User: What is the target, and where does the nanobody sit on it?

Reply: It is a glycosyltransferase 2-like domain-containing protein from Flavobacteriales, possibly just one domain of it. The site is a largely hydrophobic patch of helix, strand and loop. All structures and binding outcomes here are computed predictions, not measurements.

User: These are the sequences, numbered sequentially rather than by an antibody scheme.

Target: MKISIVTINYNDVSGLERTIKSVQKQTSKDFEHIIIDGGSNDASKELIEKNKSRFSYNISEPDQGVYDAMNKGIKKANGDYLLF

Starting nanobody: QVQLVESGGGPVEAGGSLRLSCAASGRTSSIAFMAWFRQAPGKEREFLSVLNWAGGYTSIADSVKGRFTMSRDPAKITVYLQMNGLKPEDTAVYYCAASSSGLLKIRSIADSFDDWGQGTQVTVSS

Computed backbone of the complex, before any changes:
Amino acid sequence: MKISIVTINYNDVSGLERTIKSVQKQTSKDFEHIIIDGGSNDASKELIEKNKSRFSYNISEPDQGVYDAMNKGIKKANGDYLLF
Amino acid sequence: QVQLVESGGGPVEAGGSLRLSCAASGRTSSIAFMAWFRQAPGKEREFLSVLNWAGGYTSIADSVKGRFTMSRDPAKITVYLQMNGLKPEDTAVYYCAASSSGLLKIRSIADSFDDWGQGTQVTVSS
């Protein structure tokens, strides 16, 4: 079983950092980590770039329409399950 | 453990609009996702839209993108499906579903849902 962990972030760099560190500490490697950032203007983009090698996919852009962030995560997931 | 009641279905002419509602009651604090599905006669149940309850983020199936919109009212613990530009092929029973799990099965999204409504009929005349 492979889990795609999707993290949706907007202007919450401290929450994003806690999430990245939490996923990093997992002892299982049967997951991928996907970051969908909604075009944050805090330090979130810098944090994502710093940790880019940990993610199977990341994007930082303003959300376009009602379904944008979750759709982006679902589209990029390669696992059997999504976890948000 | 969550009871779901759909409403707002009925007959409608092609090109018309309907808004479906699904009110949740019971152990609603455990809801992680709510979703809309439909099942046309003789067809498999089709995923339409899912909403992550905590963040309010939604996803919509490509087949209805641009015509259908899912939204919520957190105070009423209710989700909606706004259906515009209705076509005869949209004729189906529409179901609301809720899941307490934070996991969605990517290749069988319906299997992620524990609680289902009884459905509301939408009939689109040509």
């Amino acid at each position: 079983m492979k889990i795609s962990i999707v993290t949706i972030n907007y202007n919450d760099v401290s929450g994003l950092e806690r999430t990245i560190k939490s996923v990093q500490k997992q002892t299982s490697k049967d997951f991928e980590h996907i970051i969908i950032d909604g075009g944050s203007n805090d330090a979130s983009k810098e944090l994502i770039e710093k940790n880019k090698s940990r993610f199977s996919y990341n994007i930082s852009e303003p959300d376009q329409g009602v379904y944008d962030a979750m759709n982006k995560g679902i589209k990029k997931a390669n696992g059997d399950y999504l976890l948000f | 453990q969550v009871q779901l009641v759909e409403s707002g279905g009925g007959p409608v002419e092609a090109g018309g609009s309907l808004r479906l509602s699904c009110a949740a009651s019971g152990r609603t604090s455990s809801i992680a996702f709510m979703a809309w599905f439909r099942q046309a006669p003789g067809k498999e149940r089709e995923f339409l839209s899912v909403l992550n309850w905590a963040g309010g983020y939604t996803s919509i199936a490509d087949s209805v993108k641009g015509r259908f919109t899912m939204s919520r009212d957190p105070a009423k613990i209710t989700v909606y499906l706004q259906m515009n530009g209705l076509k005869p092929e949209d004729t189906a029973v529409y179901y609301c579903a809720a899941s307490s799990s934070g996991l969605l099965k990517i290749r069988s999204i319906a299997d992620s849902f524990d609680d289902w409504g009884q459905g509301t009929q939408v009939t689109v005349s040509s």

Take the mutant V50Y+G102A. Val50 in CDR2 grazes the target's Met70, and Gly102 in CDR3 grazes its Leu82, Leu83 and Phe84. What happens?

Reply: It ranks worse than the start, which remains the running best. The mutant has no reliable pose, so neither its contacts nor the mutation responsible can be identified.

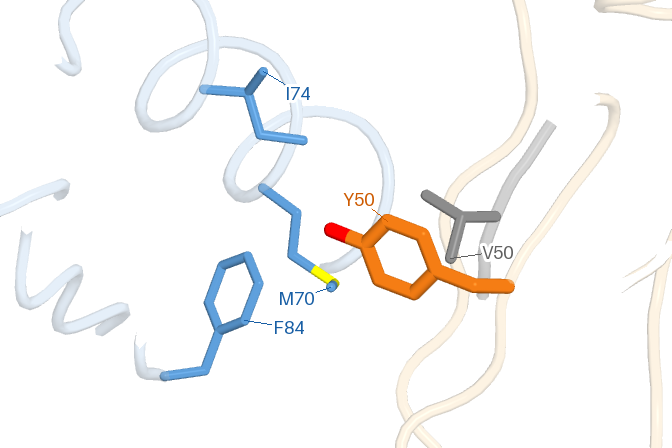
V50Y near target Met70, Ile74 and Phe84, with the old side chain gray, the new one orange and target residues blue. The close-ups each come from a single predicted structure, whose polar contacts are dashed; the description keeps to bonds found in a majority of the models.

User: What about T58M? Thr58 in CDR2 rests against the target's Tyr67.

Reply: This is predicted to boost binding and becomes the running best. Met58 reaches both Val66 and Tyr67 on the target. Its longer, nonpolar side chain probably covers them better, although a few contacts with target Met70 and Asn71 are lost elsewhere.

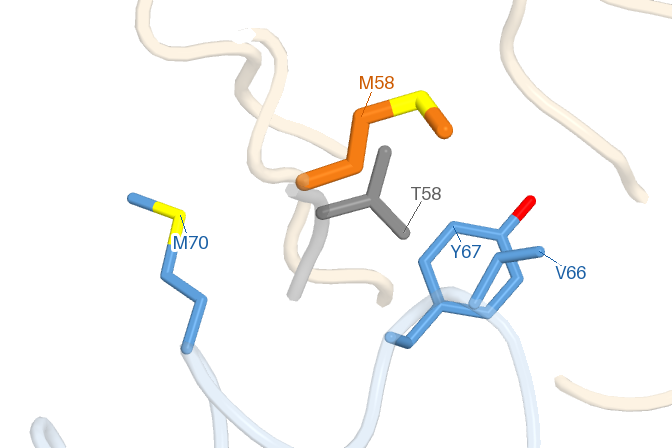
T58M with target Val66, Tyr67 and Met70.

User: And N52R+I106K? Asn52 in CDR2 now only brushes target Phe84. Ile106 in CDR3 lies along target Gly79 to Leu82, with a backbone hydrogen bond to Asp80.

Reply: The pair ranks better, and both carry forward. Arg52 packs against target Phe84 and hydrogen-bonds to its backbone. Lys106 gives up the packing, keeps the Asp80 bond and adds bonds to the target backbone at Ile74 and Ala77. Long basic side chains may suit these backbone carbonyls, but neither mutation can be credited alone.

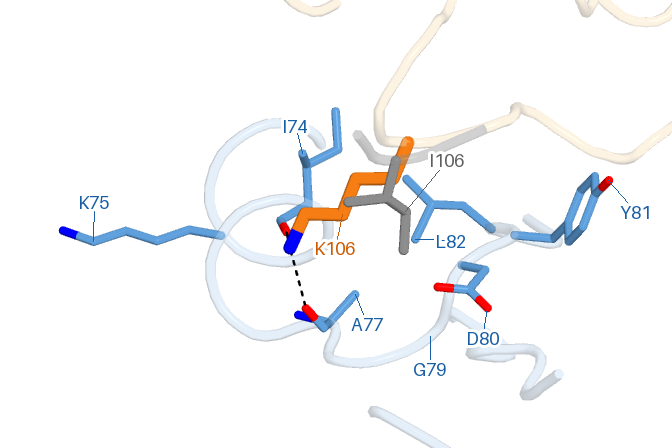
I106K with target Ile74, Ala77 and Gly79 to Leu82.

User: Leu104 in CDR3 pairs its backbone with target Leu82. How does L104I fare?

Reply: It is expected to hurt, so leucine stays. The backbone bond survives, leaving the contacts with no explanation to offer. Isoleucine's branching near the backbone may fit less comfortably.

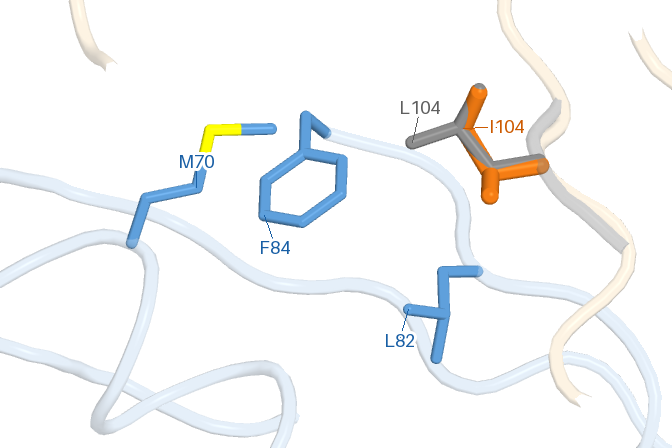
L104I with target Met70, Leu82 and Phe84.

User: Phe33 in CDR1 leans on target Phe84. What does F33Y do?

Reply: It is predicted to strengthen binding, and Tyr33 joins the running best. The contacts don't show why: the new ring only skims target Met70 and Phe84, and Lys106 loses its bond to target Ile74.

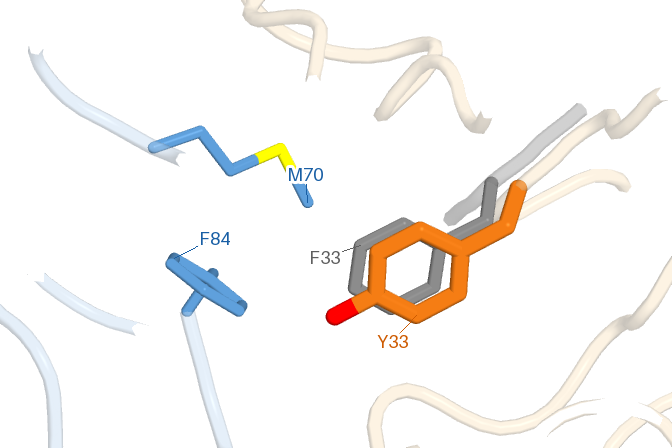
F33Y with target Met70 and Phe84.

User: Val50 has only a glancing contact with target Met70. What about V50M?

Reply: It ranks about the same and is not adopted. Met50 and Tyr33 both settle against target Met70, but the added packing apparently counts for little by itself.

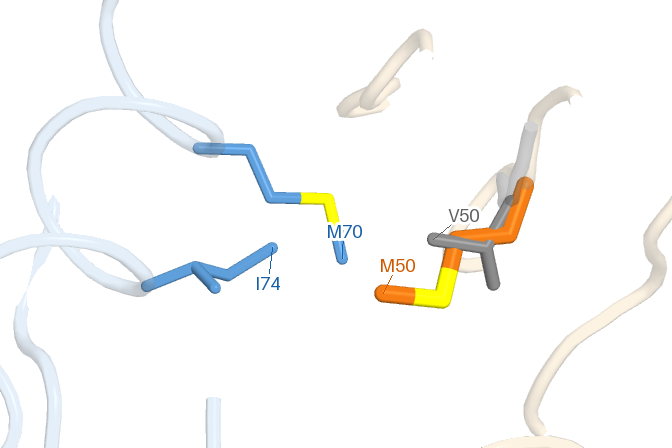
V50M with target Met70 and Ile74.

User: And V50Q, from that same light contact?

Reply: Glutamine is predicted to weaken binding, so valine stays. Gln50 also reaches target Met70, while Ser59 loses its hydrogen bond to target Asn71. Since methionine is tolerated, the likely problem is a polar amide in hydrophobic surroundings.

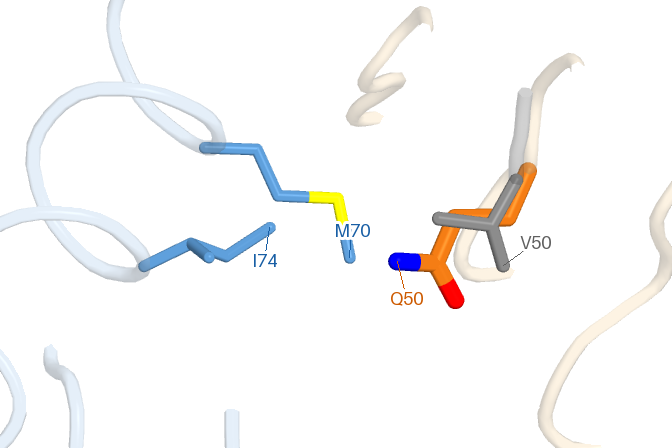
V50Q with target Met70 and Ile74.

User: Ser59 in CDR2 touches target Met70 and makes that bond to Asn71. What comes of S59A?

Reply: Predicted binding is essentially unchanged, and the running best keeps serine. Ala59 retains the Met70 contact without the hydrogen bond, suggesting that the hydroxyl is dispensable.

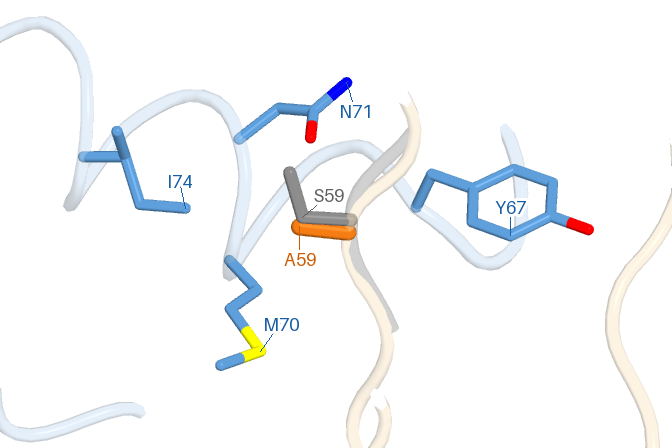
S59A with target Tyr67, Met70, Asn71 and Ile74.

User: What about V50M+G102R? Val50 still grazes target Met70, and Gly102 target Leu82 to Phe84.

Reply: This mutant is predicted to boost binding and becomes the running best. Met50 meets target Met70, while Arg102 lies against target Leu83 and hydrogen-bonds to the Phe84 backbone. Lys106 also picks up target Leu82. Because V50M alone is neutral, the gain probably comes from arginine filling space that glycine leaves empty, perhaps with help from Met50.

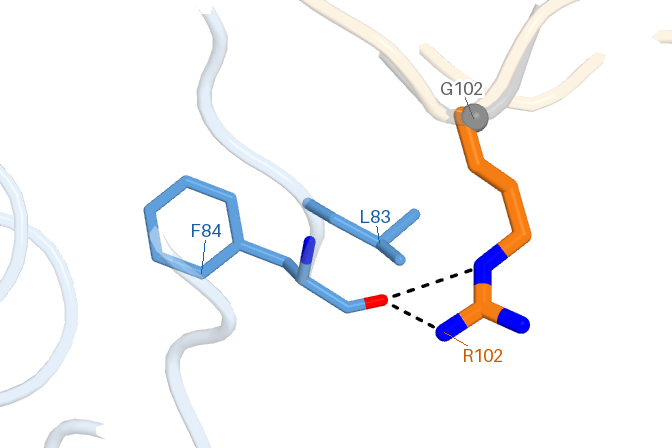
G102R with target Leu83 and Phe84.

User: Tyr57 in CDR2 sits against target Ile8. How does Y57A compare?

Reply: It ranks level with the running best, which keeps tyrosine. Ala57 hardly reaches target Ile8 or Met70. Tyr33 gains a bond to the target's Phe84 backbone, while Arg52 stops packing on that residue. The ring at 57 seems to contribute little.

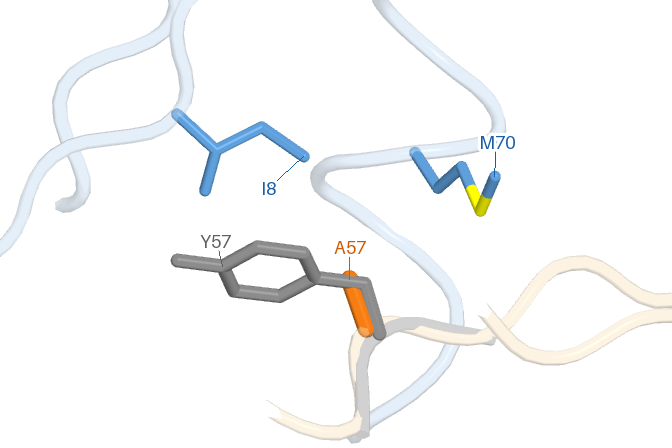
Y57A with target Ile8 and Met70.

User: And Y57R+M58A, where Tyr57 contacts target Ile8 and Met58 covers target Val66 and Tyr67?

Reply: Together they are predicted to diminish binding, and neither is kept. Arg57 still contacts Ile8, but Ala58 reaches only Tyr67. Losing Val66 is a plausible cause, though the arginine could also contribute.

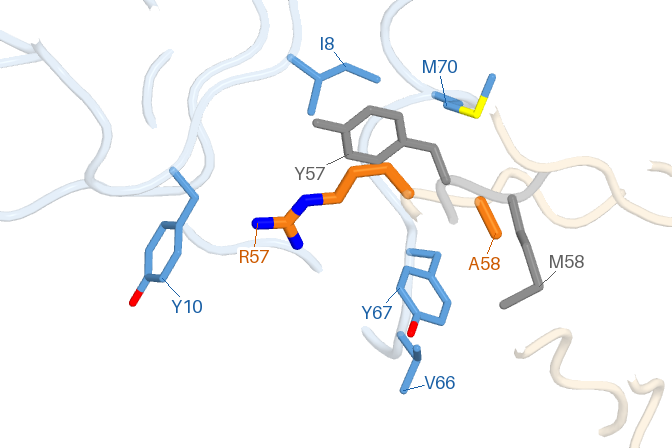
Y57R+M58A with target Ile8, Val66, Tyr67 and Met70.

User: What of S59M+K105F? Ser59 contacts target Met70 and Asn71, and Lys105 in CDR3 lies on target Tyr81.

Reply: The mutant ranks worse and is set aside. Phe105 keeps the Tyr81 contact. Met59 trades the hydrogen bond for packing on target Met70, Asn71 and Ile74, while Met50 loses target Met70 and Lys106 loses target Ala77. Bulk at 59 may displace its neighbors, but either mutation could be responsible.

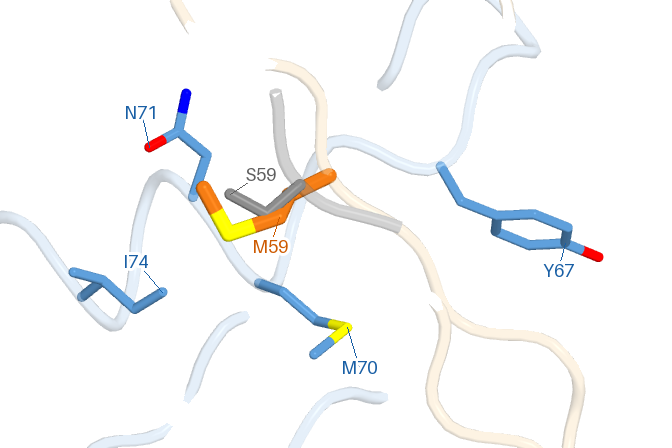
S59M with target Tyr67, Met70, Asn71 and Ile74.

User: How about Y57I+S59F, with Tyr57 starting on target Ile8 and Ser59 on target Met70 and Asn71?

Reply: It ranks far worse, so the running best stands. Ile57 shifts to target Met70, Phe59 presses on target Met70 and Ile74, and Met58 loses target Val66. Alanine is tolerated at each position, so I suspect crowding against the helix, without knowing each mutation's share.

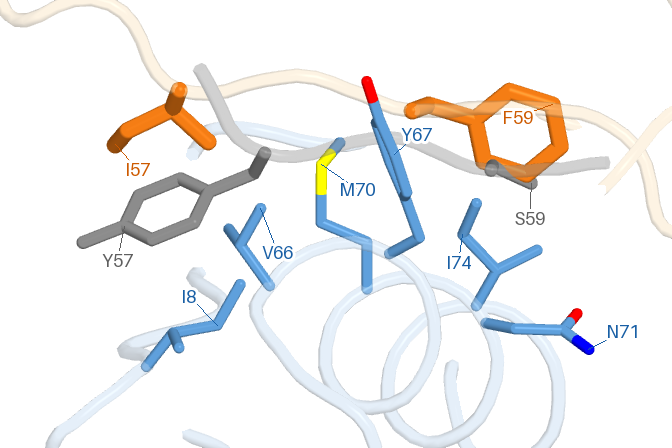
Y57I+S59F with target Ile8, Val66, Met70, Asn71 and Ile74.

User: In the running best, Tyr33 packs against target Met70 and Phe84. What does Y33S do?

Reply: It is predicted to weaken binding sharply, and tyrosine stays. Ser33 makes no lasting contact with the target. A hydroxyl without the ring is presumably too short to reach those hydrophobic side chains.

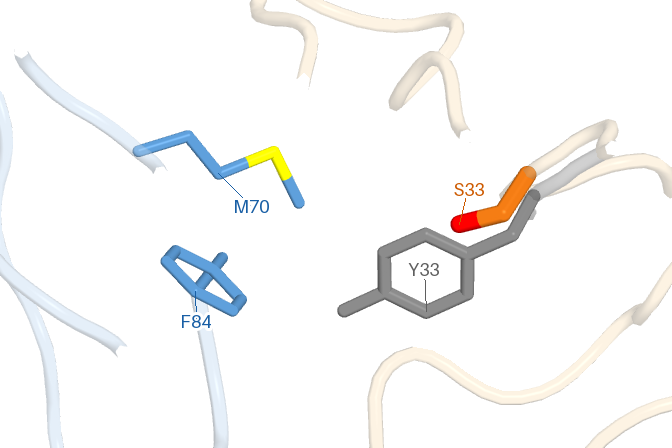
Y33S with target Met70 and Phe84.

User: Met58 spans target Val66 and Tyr67. What about M58H?

Reply: Histidine is expected to hurt and is not kept. It holds Tyr67 but loses Val66, even as Tyr33 and Tyr57 gain hydrogen bonds to the target backbone. Threonine and alanine also miss Val66, which supports the idea that methionine's nonpolar reach matters.

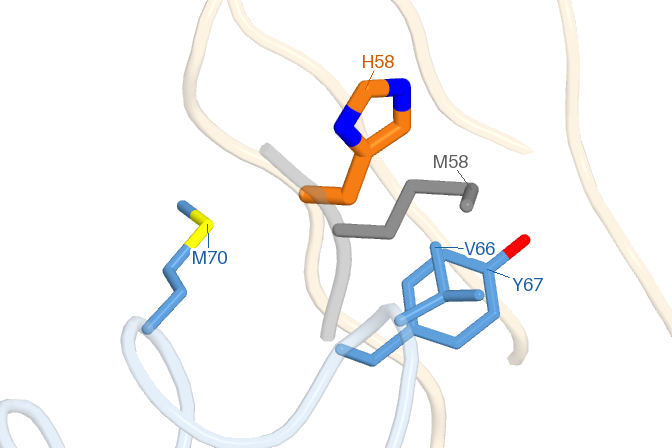
M58H with target Val66, Tyr67 and Met70.

User: Ala110 in CDR3 has no stable contact with the target. And A110E?

Reply: Its rank is much the same, so alanine remains. Glu110 makes no stable contact either, so its charge probably lies too far from the target to matter.

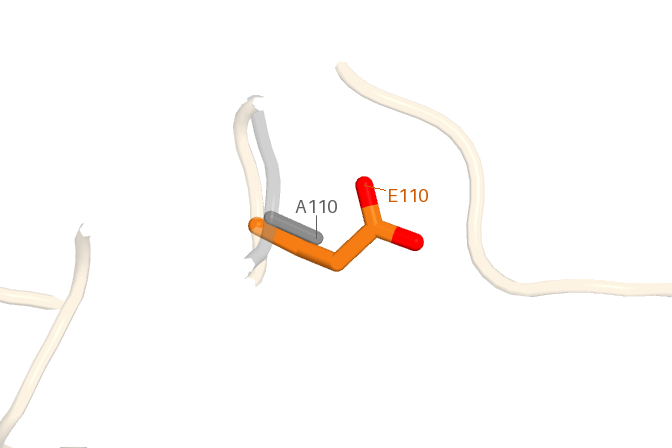
A110E, with no target residue close enough to be drawn.

User: What about Y33L+S59M? Tyr33 rests on target Met70 and Phe84, and Ser59 on target Met70 and Asn71.

Reply: This is predicted to diminish binding greatly, and both mutations are dropped. Leu33 falls out of contact, while Met59 packs against target Met70, Asn71 and Ile74. CDR3 gains some contacts but loses others, including those from Lys106 to target Ala77 and Leu82. Losing the ring may be costly, as with Y33S, but Met59 could add to the damage.

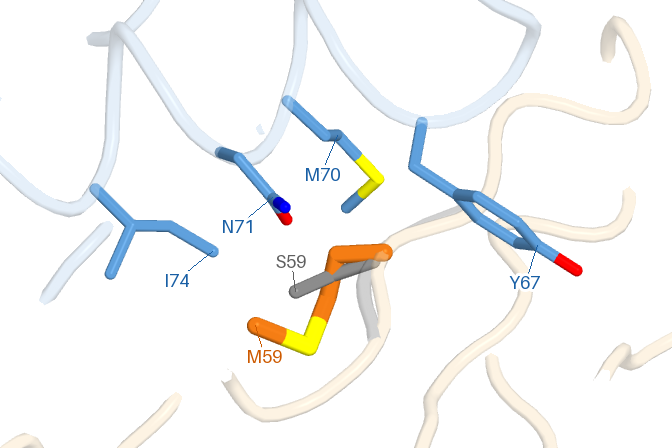
S59M with target Tyr67, Met70, Asn71 and Ile74.

User: Which design comes out best overall?

Reply: The one with F33Y+V50M+N52R+T58M+G102R+I106K. It ranks far better than the start, and its interface is predicted with confidence.

Final nanobody: QVQLVESGGGPVEAGGSLRLSCAASGRTSSIAYMAWFRQAPGKEREFLSMLRWAGGYMSIADSVKGRFTMSRDPAKITVYLQMNGLKPEDTAVYYCAASSSRLLKKRSIADSFDDWGQGTQVTVSS

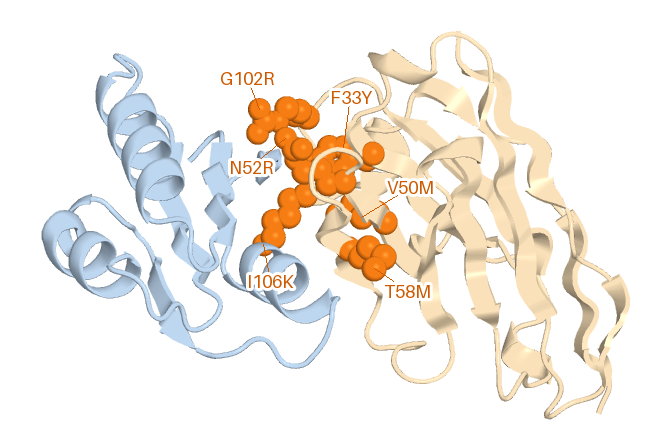
The final complex, with the target pale blue, the nanobody pale orange and side chains that differ from the start as orange spheres.

User: So what does this target want from a binder?

Reply: The predictions favor an aromatic ring at binder position 33, preferably tyrosine, over target Met70 and Phe84, and a long nonpolar side chain at 58 across target Val66 and Tyr67. Valine or methionine suits 50, and a small residue suits 59. Beside them, framework Ile60 contacts target Tyr67 and Asn71.

They also favor long basic side chains that reach the target backbone: Arg52 and Arg102 at Phe84, and Lys106 at Ala77, though each arrives with a second mutation. CDR3 lies along the target's strand, with backbone bonds from Leu104 to Leu82 and from Lys106 to Asp80, while binder Leu103 and Lys105 pack against target Tyr81. Binder position 57 tolerates alanine, and 110 tolerates glutamate.

The predictions argue against losing the ring at 33, glutamine at 50, shorter or more polar residues at 58 and isoleucine at 104. Bulk at 59 also looks unfavorable, although that evidence comes only from double mutants.